Designing a nanobody against a winged helix-turn-helix regulator

The target, a winged helix-turn-helix transcriptional regulator from a Clostridiaceae bacterium: MENTKDKYDIEIYADVLKVLGNKTRLSIVKILDRSESCVCYFTELFEMSQSAISQHMQRLKDIELIKEDPRKQWVFYTLDKDSIYYPFVKSIIDQVPDDIFDVDEIASFMEERCC

The starting nanobody: QVQLQESGGGLVQAGGSLRLSCVASGRTDNLGRTVWFRQAPGKERKFVAAISTRHTYYAESVKGRFTISRDNAKNTVHLQMNSLKPEDTAVYYCHSLDKETFRNYWGKGTQVTVSS

Backbone model:
């Protein structure tokens, strides 16, 4: 069922597009579709501050595109594949090039730095 | 606008060593980390090692045998490969990301062949 009762469908999709209309957030969503990750990996990949990355994560969380999974001292993120907007987001990110990361590379980084 | 060029590949016996180089040229001011990947025939491309200004990290299969390093004066990243095994046979590619535009740069690859 619809989980946003008081919004028009077009307005919600427009909000999703505004959030994805940033190269860092678009890249984060592309990565999270393939692998869970933590903020420290994104600070490594994009060479941005932890606070800048956290602001991007908050924007994605606010529109319910990502989930948090707290583990010990780290927070892991995944793309929310149960979101009613996931098919729309998937259709976009499948057309986005994916050659800035590798699943095994992310796992190696996280094992050394985030676990 | 940026070009990456790998070199140093070749044929070596198991247990031997090779040193690969990845030279960046052009407008390199905004290049971020350098990542080595390898691809064996008929297989998916696999992560090998990465170096940024802050960290180095390795695939489990190469830890203790391979060392990644940077020579800033020559704008070059090296991959020292020791104790080579036949399963290390692959084309080795270097990759970098422009930190401002997120444009990807790939070298053309260098062949490493390890005979048993």
């Amino acid at each position: 069922m619809e989980n946003t009762k008081d919004k028009y469908d077009i307005e919600i999709y427009a909000d999703v597009l505004k959030v994805l209309g940033n190269k860092t957030r678009l890249s984060i969503v592309k990565i999270l579709d393939r692998s869970e990750s933590c903020v420290c990996y994104f600070t490594e990949l994009f060479e941005m501050s932890q606070s800048a990355i956290s602001q991007h994560m908050q924007r994605l969380k606010d529109i319910e595109l990502i989930k948090e999974d707290p583990r010990k001292q780290w927070v892991f993120y995944t793309l929310d594949k149960d979101s009613i907007y996931y098919p729309f987001v998937k259709s976009i990110i499948d057309q986005v090039p994916d050659d800035i990361f590798d699943v095994d590379e992310i796992a190696s980084f996280m094992e050394e730095r985030c676990c | 606008q940026v070009q990456l060029q790998e070199s140093g590949g070749g044929l070596v016996q198991a247990g031997g060593s090779l040193r690969l180089s990845c030279v960046a040229s052009g407008r390199t001011d905004n290049l971020g980390r350098t990542v080595w990947f390898r691809q064996a025939p008929g297989k998916e491309r696999k992560f090998v090692a990465a170096i940024s200004t802050r960290h180095t990290y390795y695939a489990e299969s190469v830890k203790g045998r391979f060392t990644i390093s940077r020579d800033n004066a020559k704008n070059t990243v090296h991959l020292q490969m020791n104790s080579l095994k036949p399963e290390d046979t692959a084309v080795y590619y270097c990759h970098s990301l422009d930190k401002e535009t997120f444009r990807n740069y790939w070298g053309k690859g260098t062949q490493v062949t390890v005979s048993s």

Residues are numbered sequentially along each chain, not by an antibody scheme. Every structure and binding effect described here was predicted by computation, not measured.

The site was largely acidic, with exposed hydrophobic side chains among the charges. Binder R33 in CDR1 formed a salt bridge with target E105. From CDR2, S52, R54 and H55 gathered around target E44, while Y57 lay against target E44, E105 and F109. From CDR3, F102 rested on target K23, T24, S27 and F46, K99 paired with target E47, and L97 and N104 covered the target's D99–I100 loop. Framework K46 and K63 paired with target D104 and E112. This was the initial working design, and each step was compared with the best design up to that point.

1. K99R with F102D was predicted to diminish binding sharply. No reliable pose emerged. Arginine preserved the charge that had paired with target E47, so the likelier cause was aspartate, a small charged group replacing the ring that had covered target F46.

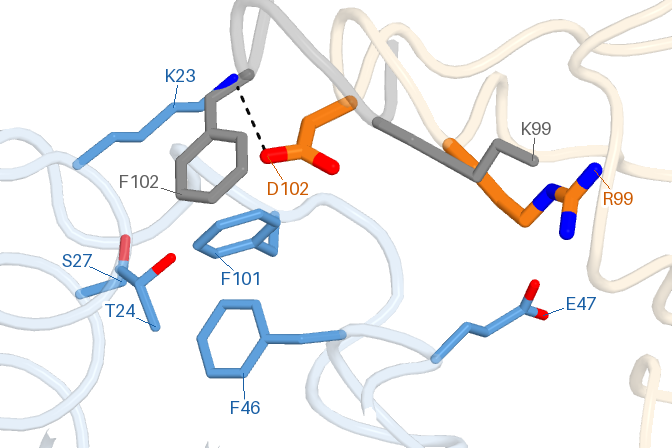
F102D and K99R near target K23, F46 and E47, with old side chains in gray, new ones in orange and target residues in blue. Only one of the repeated predictions is pictured each time, with dashes for its possible hydrogen bonds; the description keeps to bonds found in a majority of the models.

2. R33L and Y57F together were expected to hurt. Leucine found hydrophobic partners in target L45 and F109 but gave up the salt bridge to target E105. Phenylalanine, lacking a hydroxyl, lost the hydrogen bond to that same glutamate. The added nonpolar contact apparently did not repay these losses.

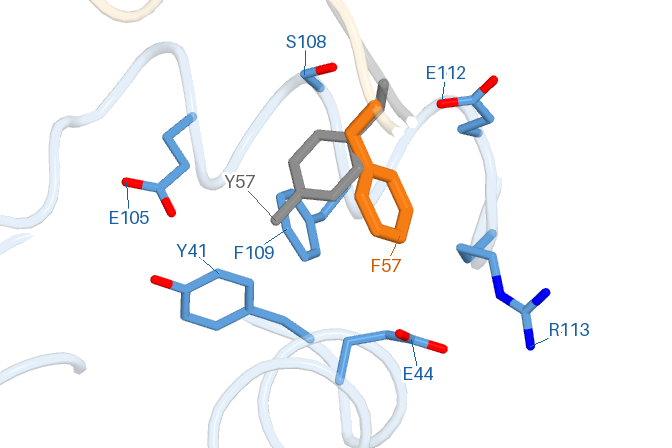
Y57F beside target E105, F109 and R113.

3. The combination Y57F, A59Y, H95S and N104F ranked worse. Binder F57 lost touch with target E105, and F104 kept contact with target I100 but not the hydrogen bond to D99. Neither Y59 nor S95 held a lasting contact. The lost polar bonds were a plausible cause.

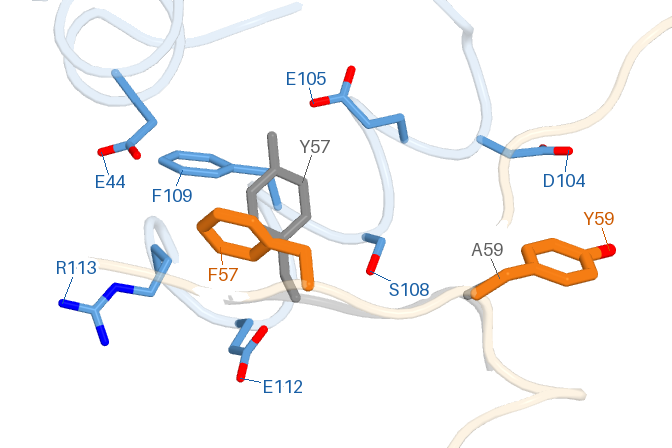
Y57F and A59Y near target E105, S108 and F109.

4. Predicted binding was greatly reduced by Y57S, Y58S, F102S and N104K, and the complex could not be modelled with confidence. Serine was probably too small to replace the rings that had covered target F109 and F46, though no single swap could be blamed.

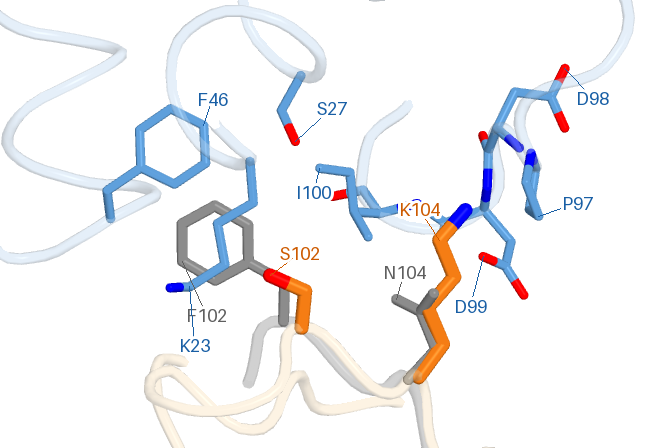
F102S and N104K overlaid on the earlier pose, near target F46, D99 and I100.

5. G32E with A59L was predicted to be damaging. The new CDR1 glutamate sat against target E47, and binder K99 lost its salt bridge to that residue, which suggested repulsion between like charges. Binder L59 only grazed target S108, as alanine had.

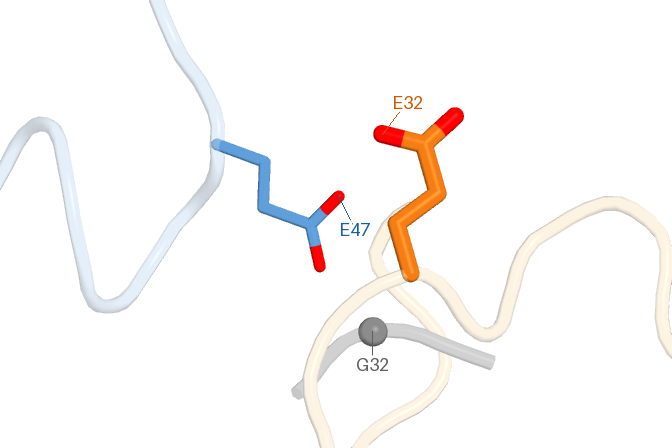
G32E next to target E47.

6. G32S and F102Y left predicted binding essentially unchanged, and were not kept. Serine stayed at the fringe of the site. Tyrosine preserved the ring's contacts with target K23, T24, S27 and F46 and added a hydrogen bond to T24, with no evident net gain.

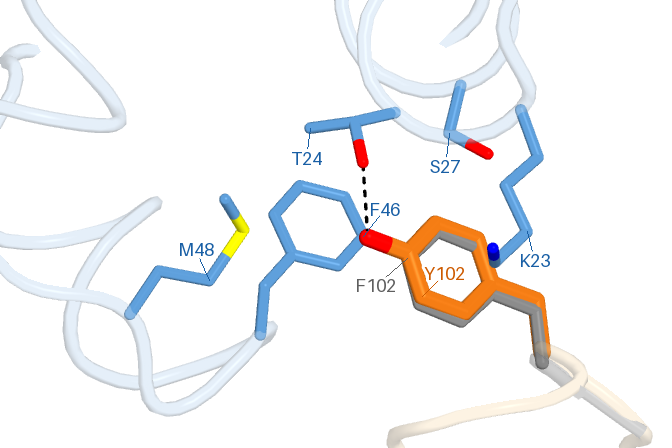
F102Y among target K23, T24, S27 and F46.

7. T53S with L97V was expected to help, and the variant became the working design. Each swap shortened a side chain without changing its partner: binder S53 still brushed target E47, and V97 still met target I100. The backbone of binder Y58 gained a hydrogen bond to target E112, but the contacts did not clearly explain the improvement.

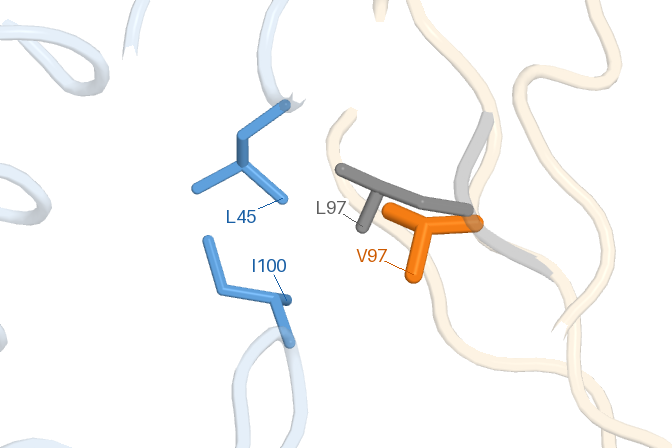
L97V near target L45 and I100.

8. Y57T and K99V were predicted to boost binding, and both were carried forward. Threonine lost the hydrogen bond to target E105 but lay against S108 and F109. Valine stayed against target E47 without a salt bridge. Elsewhere, binder R54 gained a salt bridge to target E44 and H55 met target F109, so a resettling of CDR2 may have offset the losses.

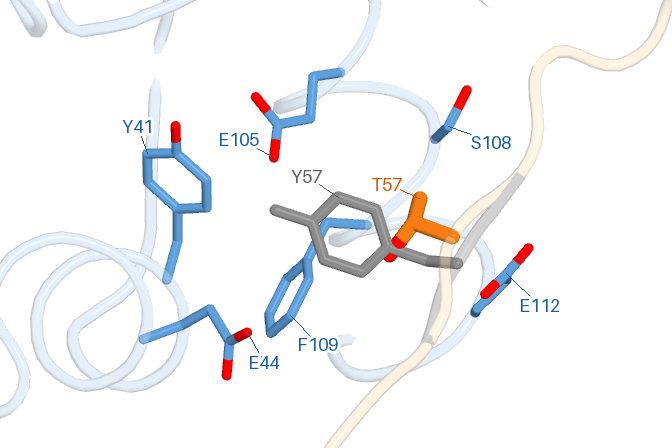
Y57T near target E105, S108 and F109.

9. R54I, T56G, T57Y and N104S ranked better as a set, giving a new working design. Isoleucine traded the salt bridge with target E44 for close contact with E44, F109 and R113, a reasonable fit for a nonpolar side chain beside an exposed ring. The restored Y57 again hydrogen-bonded to target E105, S104 bonded to the backbone of target D99, and G56 made no stable contact. Binder R33 also gained a hydrogen bond to target Y41, and the S53 backbone one to target E44. The credit could not be divided among the swaps.

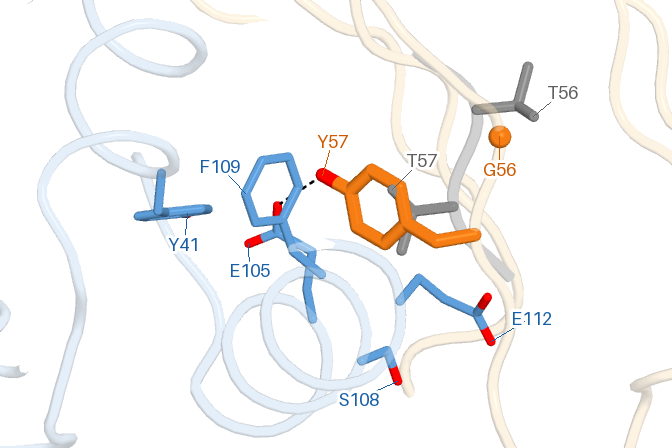
T57Y and T56G near target E105, S108 and F109.

10. R33L with F102Q was expected to hurt badly, and gave no dependable pose. In the working design, binder R33 linked target Y41, E105 and the I100 backbone, polar bonds that leucine could not make. Glutamine also removed the ring from target F46. A pose had survived R33L in step 2, which cast suspicion on F102Q, although the background had since changed.

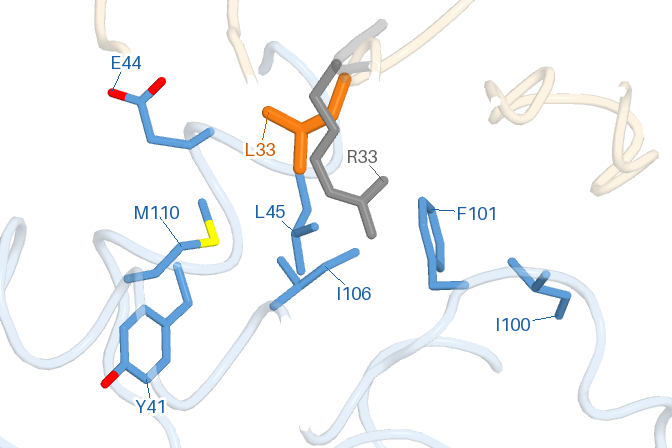
R33L near target Y41, L45 and I100.

11. Predicted binding fell steeply with R33Q and S52A, leaving the placement uncertain. Binder S52 had been only marginally in contact with target E44 and F109, so the arginine was probably the greater loss. Glutamine can donate hydrogen bonds, but it is shorter and has no charge to pair with target E105.

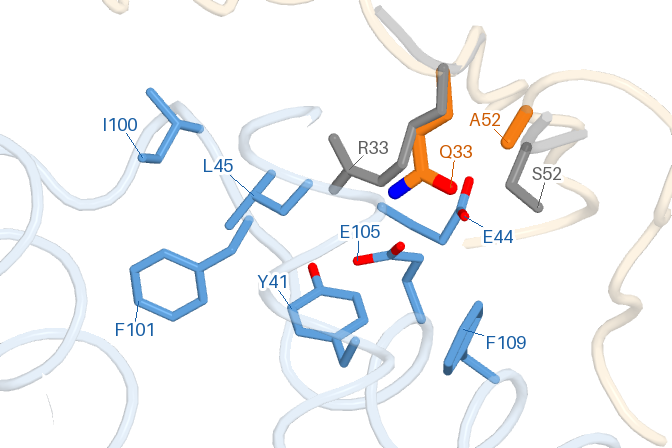
R33Q and S52A overlaid on the earlier pose, near target Y41, E44 and E105.

12. S53T, I54R, V97L and V99K, all returns to starting residues, ranked worse. Binder K99 recovered its salt bridge to target E47 but lacked valine's contact with F46, and L97 reached target L45 as well as I100. However, T53 lost serine's hydrogen bonds to target E44, and R54 made no persistent contact. Those CDR2 losses may have outweighed the regained charge pair.

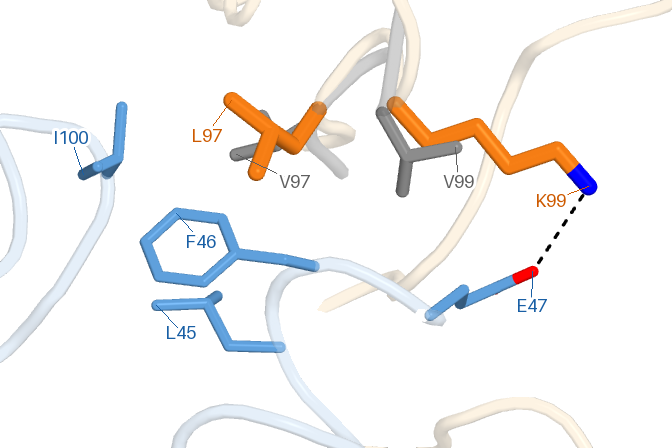
V99K and V97L near target L45, F46, E47 and I100.

13. R33S, Y57F, E100Y and S104W were predicted to be severely damaging, with no trustworthy pose. The first two removed the charge and the hydroxyl that had engaged target E105, while tryptophan may have crowded the target's D99 loop. Binder E100 had bonded to target K23 through its backbone, so that swap's role was unclear.

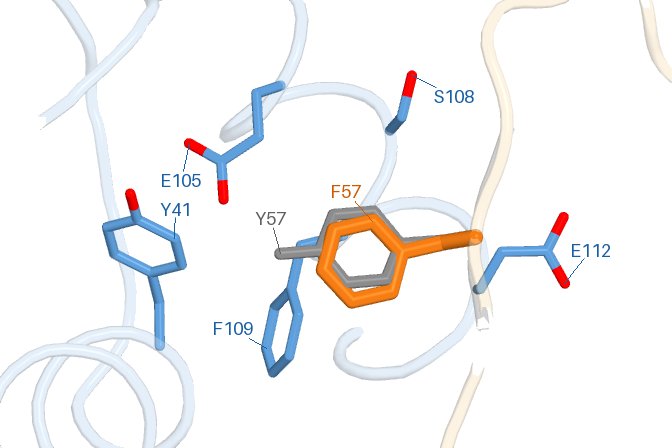
Y57F overlaid on the earlier pose, near target E105, S108 and F109.

14. With R33F, V99Y, F102R and S104T, predicted binding was much reduced and the pose became unreliable. The swaps put a ring where arginine had served polar partners, and a positive charge where a ring had lain beside target K23 and F46. Either mismatch could have been responsible.

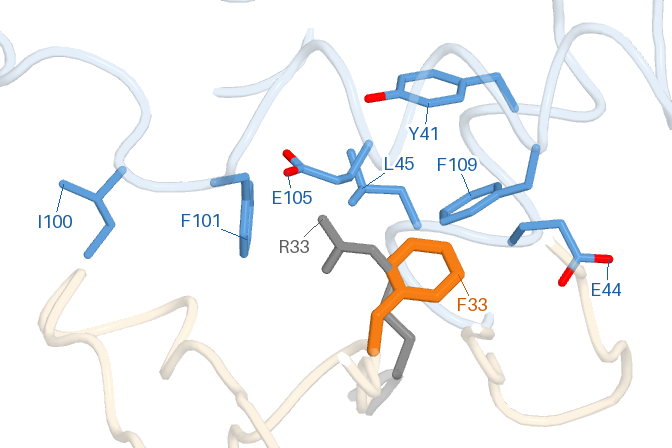
R33F near target Y41, I100 and E105.

15. G32Y, S53V, Y57F and Y58L ranked far worse. Binder Y32 gained contact with target E47, but V53 lost the hydrogen bonds to target E44, F57 the one to E105, and L58 the backbone bond to S108. Binder R33, though unchanged, let go of target Y41 and I100. The polar network appeared to have loosened broadly.

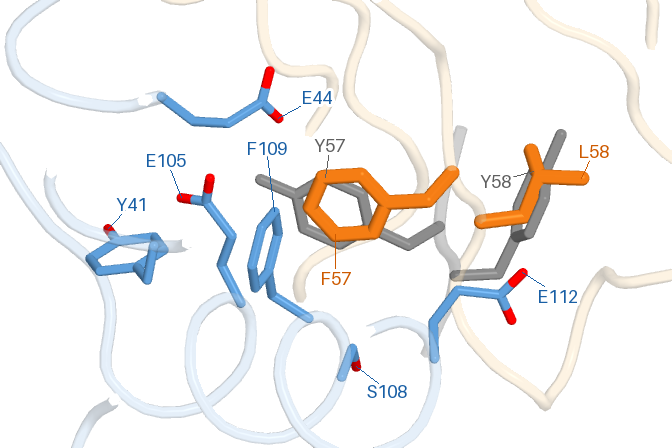
Y57F and Y58L near target E105, S108 and E112.

16. I54R with H55G was predicted to be tolerated, with no clear gain, so the working design stood. Unlike in step 12, binder R54 kept isoleucine's contacts, adding a salt bridge to target E44 and hydrogen bonds to R113. Glycine gave up histidine's contacts with target F109 and E112, but may have given the arginine room to settle.

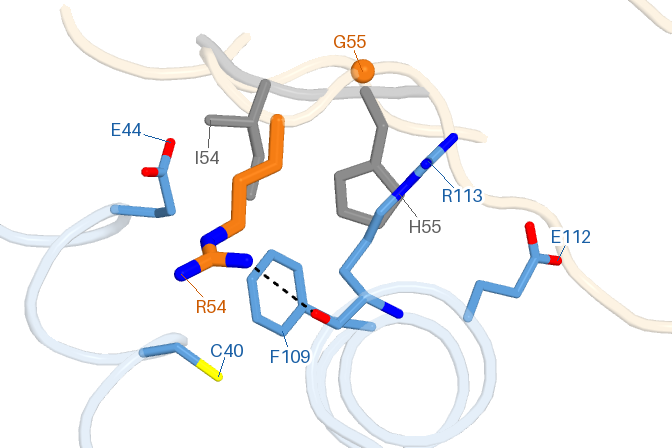
I54R and H55G near target E44, F109 and R113.

17. R33Y, V35P, S52P and S104D were expected to hurt greatly, and no convincing pose was found. Besides the loss of the arginine, aspartate placed a negative charge where serine had met target D99. The prolines may also have distorted the binder's backbone near target E105 and E44.

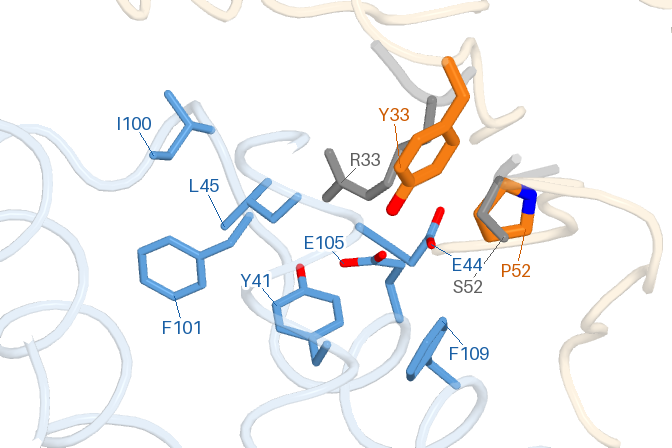
R33Y and S52P overlaid on the earlier pose, near target Y41, E44 and E105.

18. R33V, S52R, H55Y and S104E were predicted to diminish binding drastically. With no secure pose, the reasons could only be inferred: valine could not replace arginine's polar bonds, glutamate would face target D99, and the larger CDR2 residues may have crowded target F109.

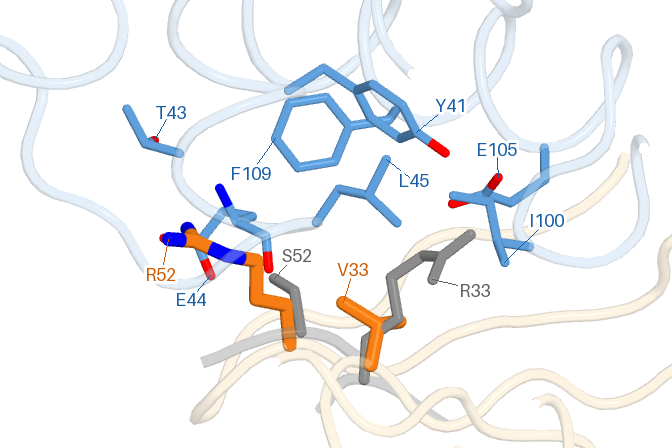
R33V and S52R overlaid on the earlier pose, near target Y41, E44 and F109.

19. I54L with Y57D ranked much worse. Leucine barely reached target E44 and lost isoleucine's contacts with F109 and R113. Aspartate formed a salt bridge with target R113 but abandoned E105, S108 and F109, and binder R33 lost its hydrogen bonds to target Y41 and I100. The new charge pair seemed poor compensation for uncovering F109.

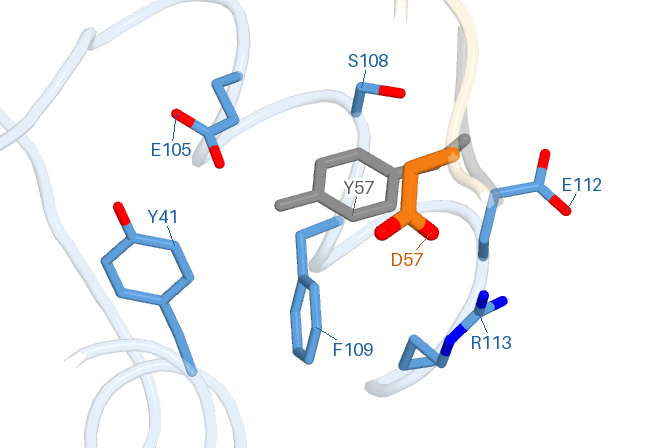
Y57D near target E105, F109 and R113.

The best design overall came from step 9. It carried T53S, R54I, T56G, L97V, K99V and N104S, ranked far better than the start and had a confidently predicted interface.

Its sequence: QVQLQESGGGLVQAGGSLRLSCVASGRTDNLGRTVWFRQAPGKERKFVAAISSIHGYYAESVKGRFTISRDNAKNTVHLQMNSLKPEDTAVYYCHSVDVETFRSYWGKGTQVTVSS

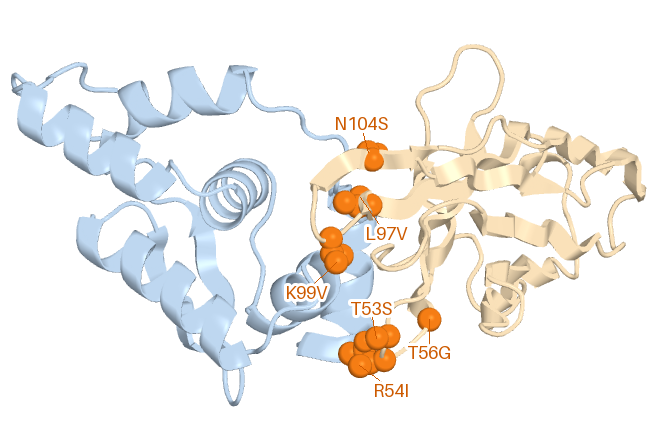
The final complex, with the target in pale blue, the binder in pale orange and side chains that differ from the start as orange spheres.

Although most swaps were tested only in groups, the predictions favored a consistent pattern. At binder position 33 they favored arginine, reaching target Y41, E105 and the I100 backbone, and every variant without it ranked worse. At 102 they favored an aromatic ring, phenylalanine or tyrosine, over target K23, T24, S27 and F46. Position 57 did best covering target S108 and F109, with tyrosine also bonding to E105, though threonine served in one improved design. Position 54 suited a side chain lying across target E44, F109 and R113, either isoleucine or arginine accompanied by G55.

Around these anchors, the predictions favored small residues: serine at 53 and 104 to hydrogen-bond with target E44 and D99, and valine at 97 and 99 against target I100 and F46. They argued against acidic side chains facing target E47 or D99, against losing the ring at 102, and against giving up hydrogen bonds or coverage of target F109 merely to gain a salt bridge.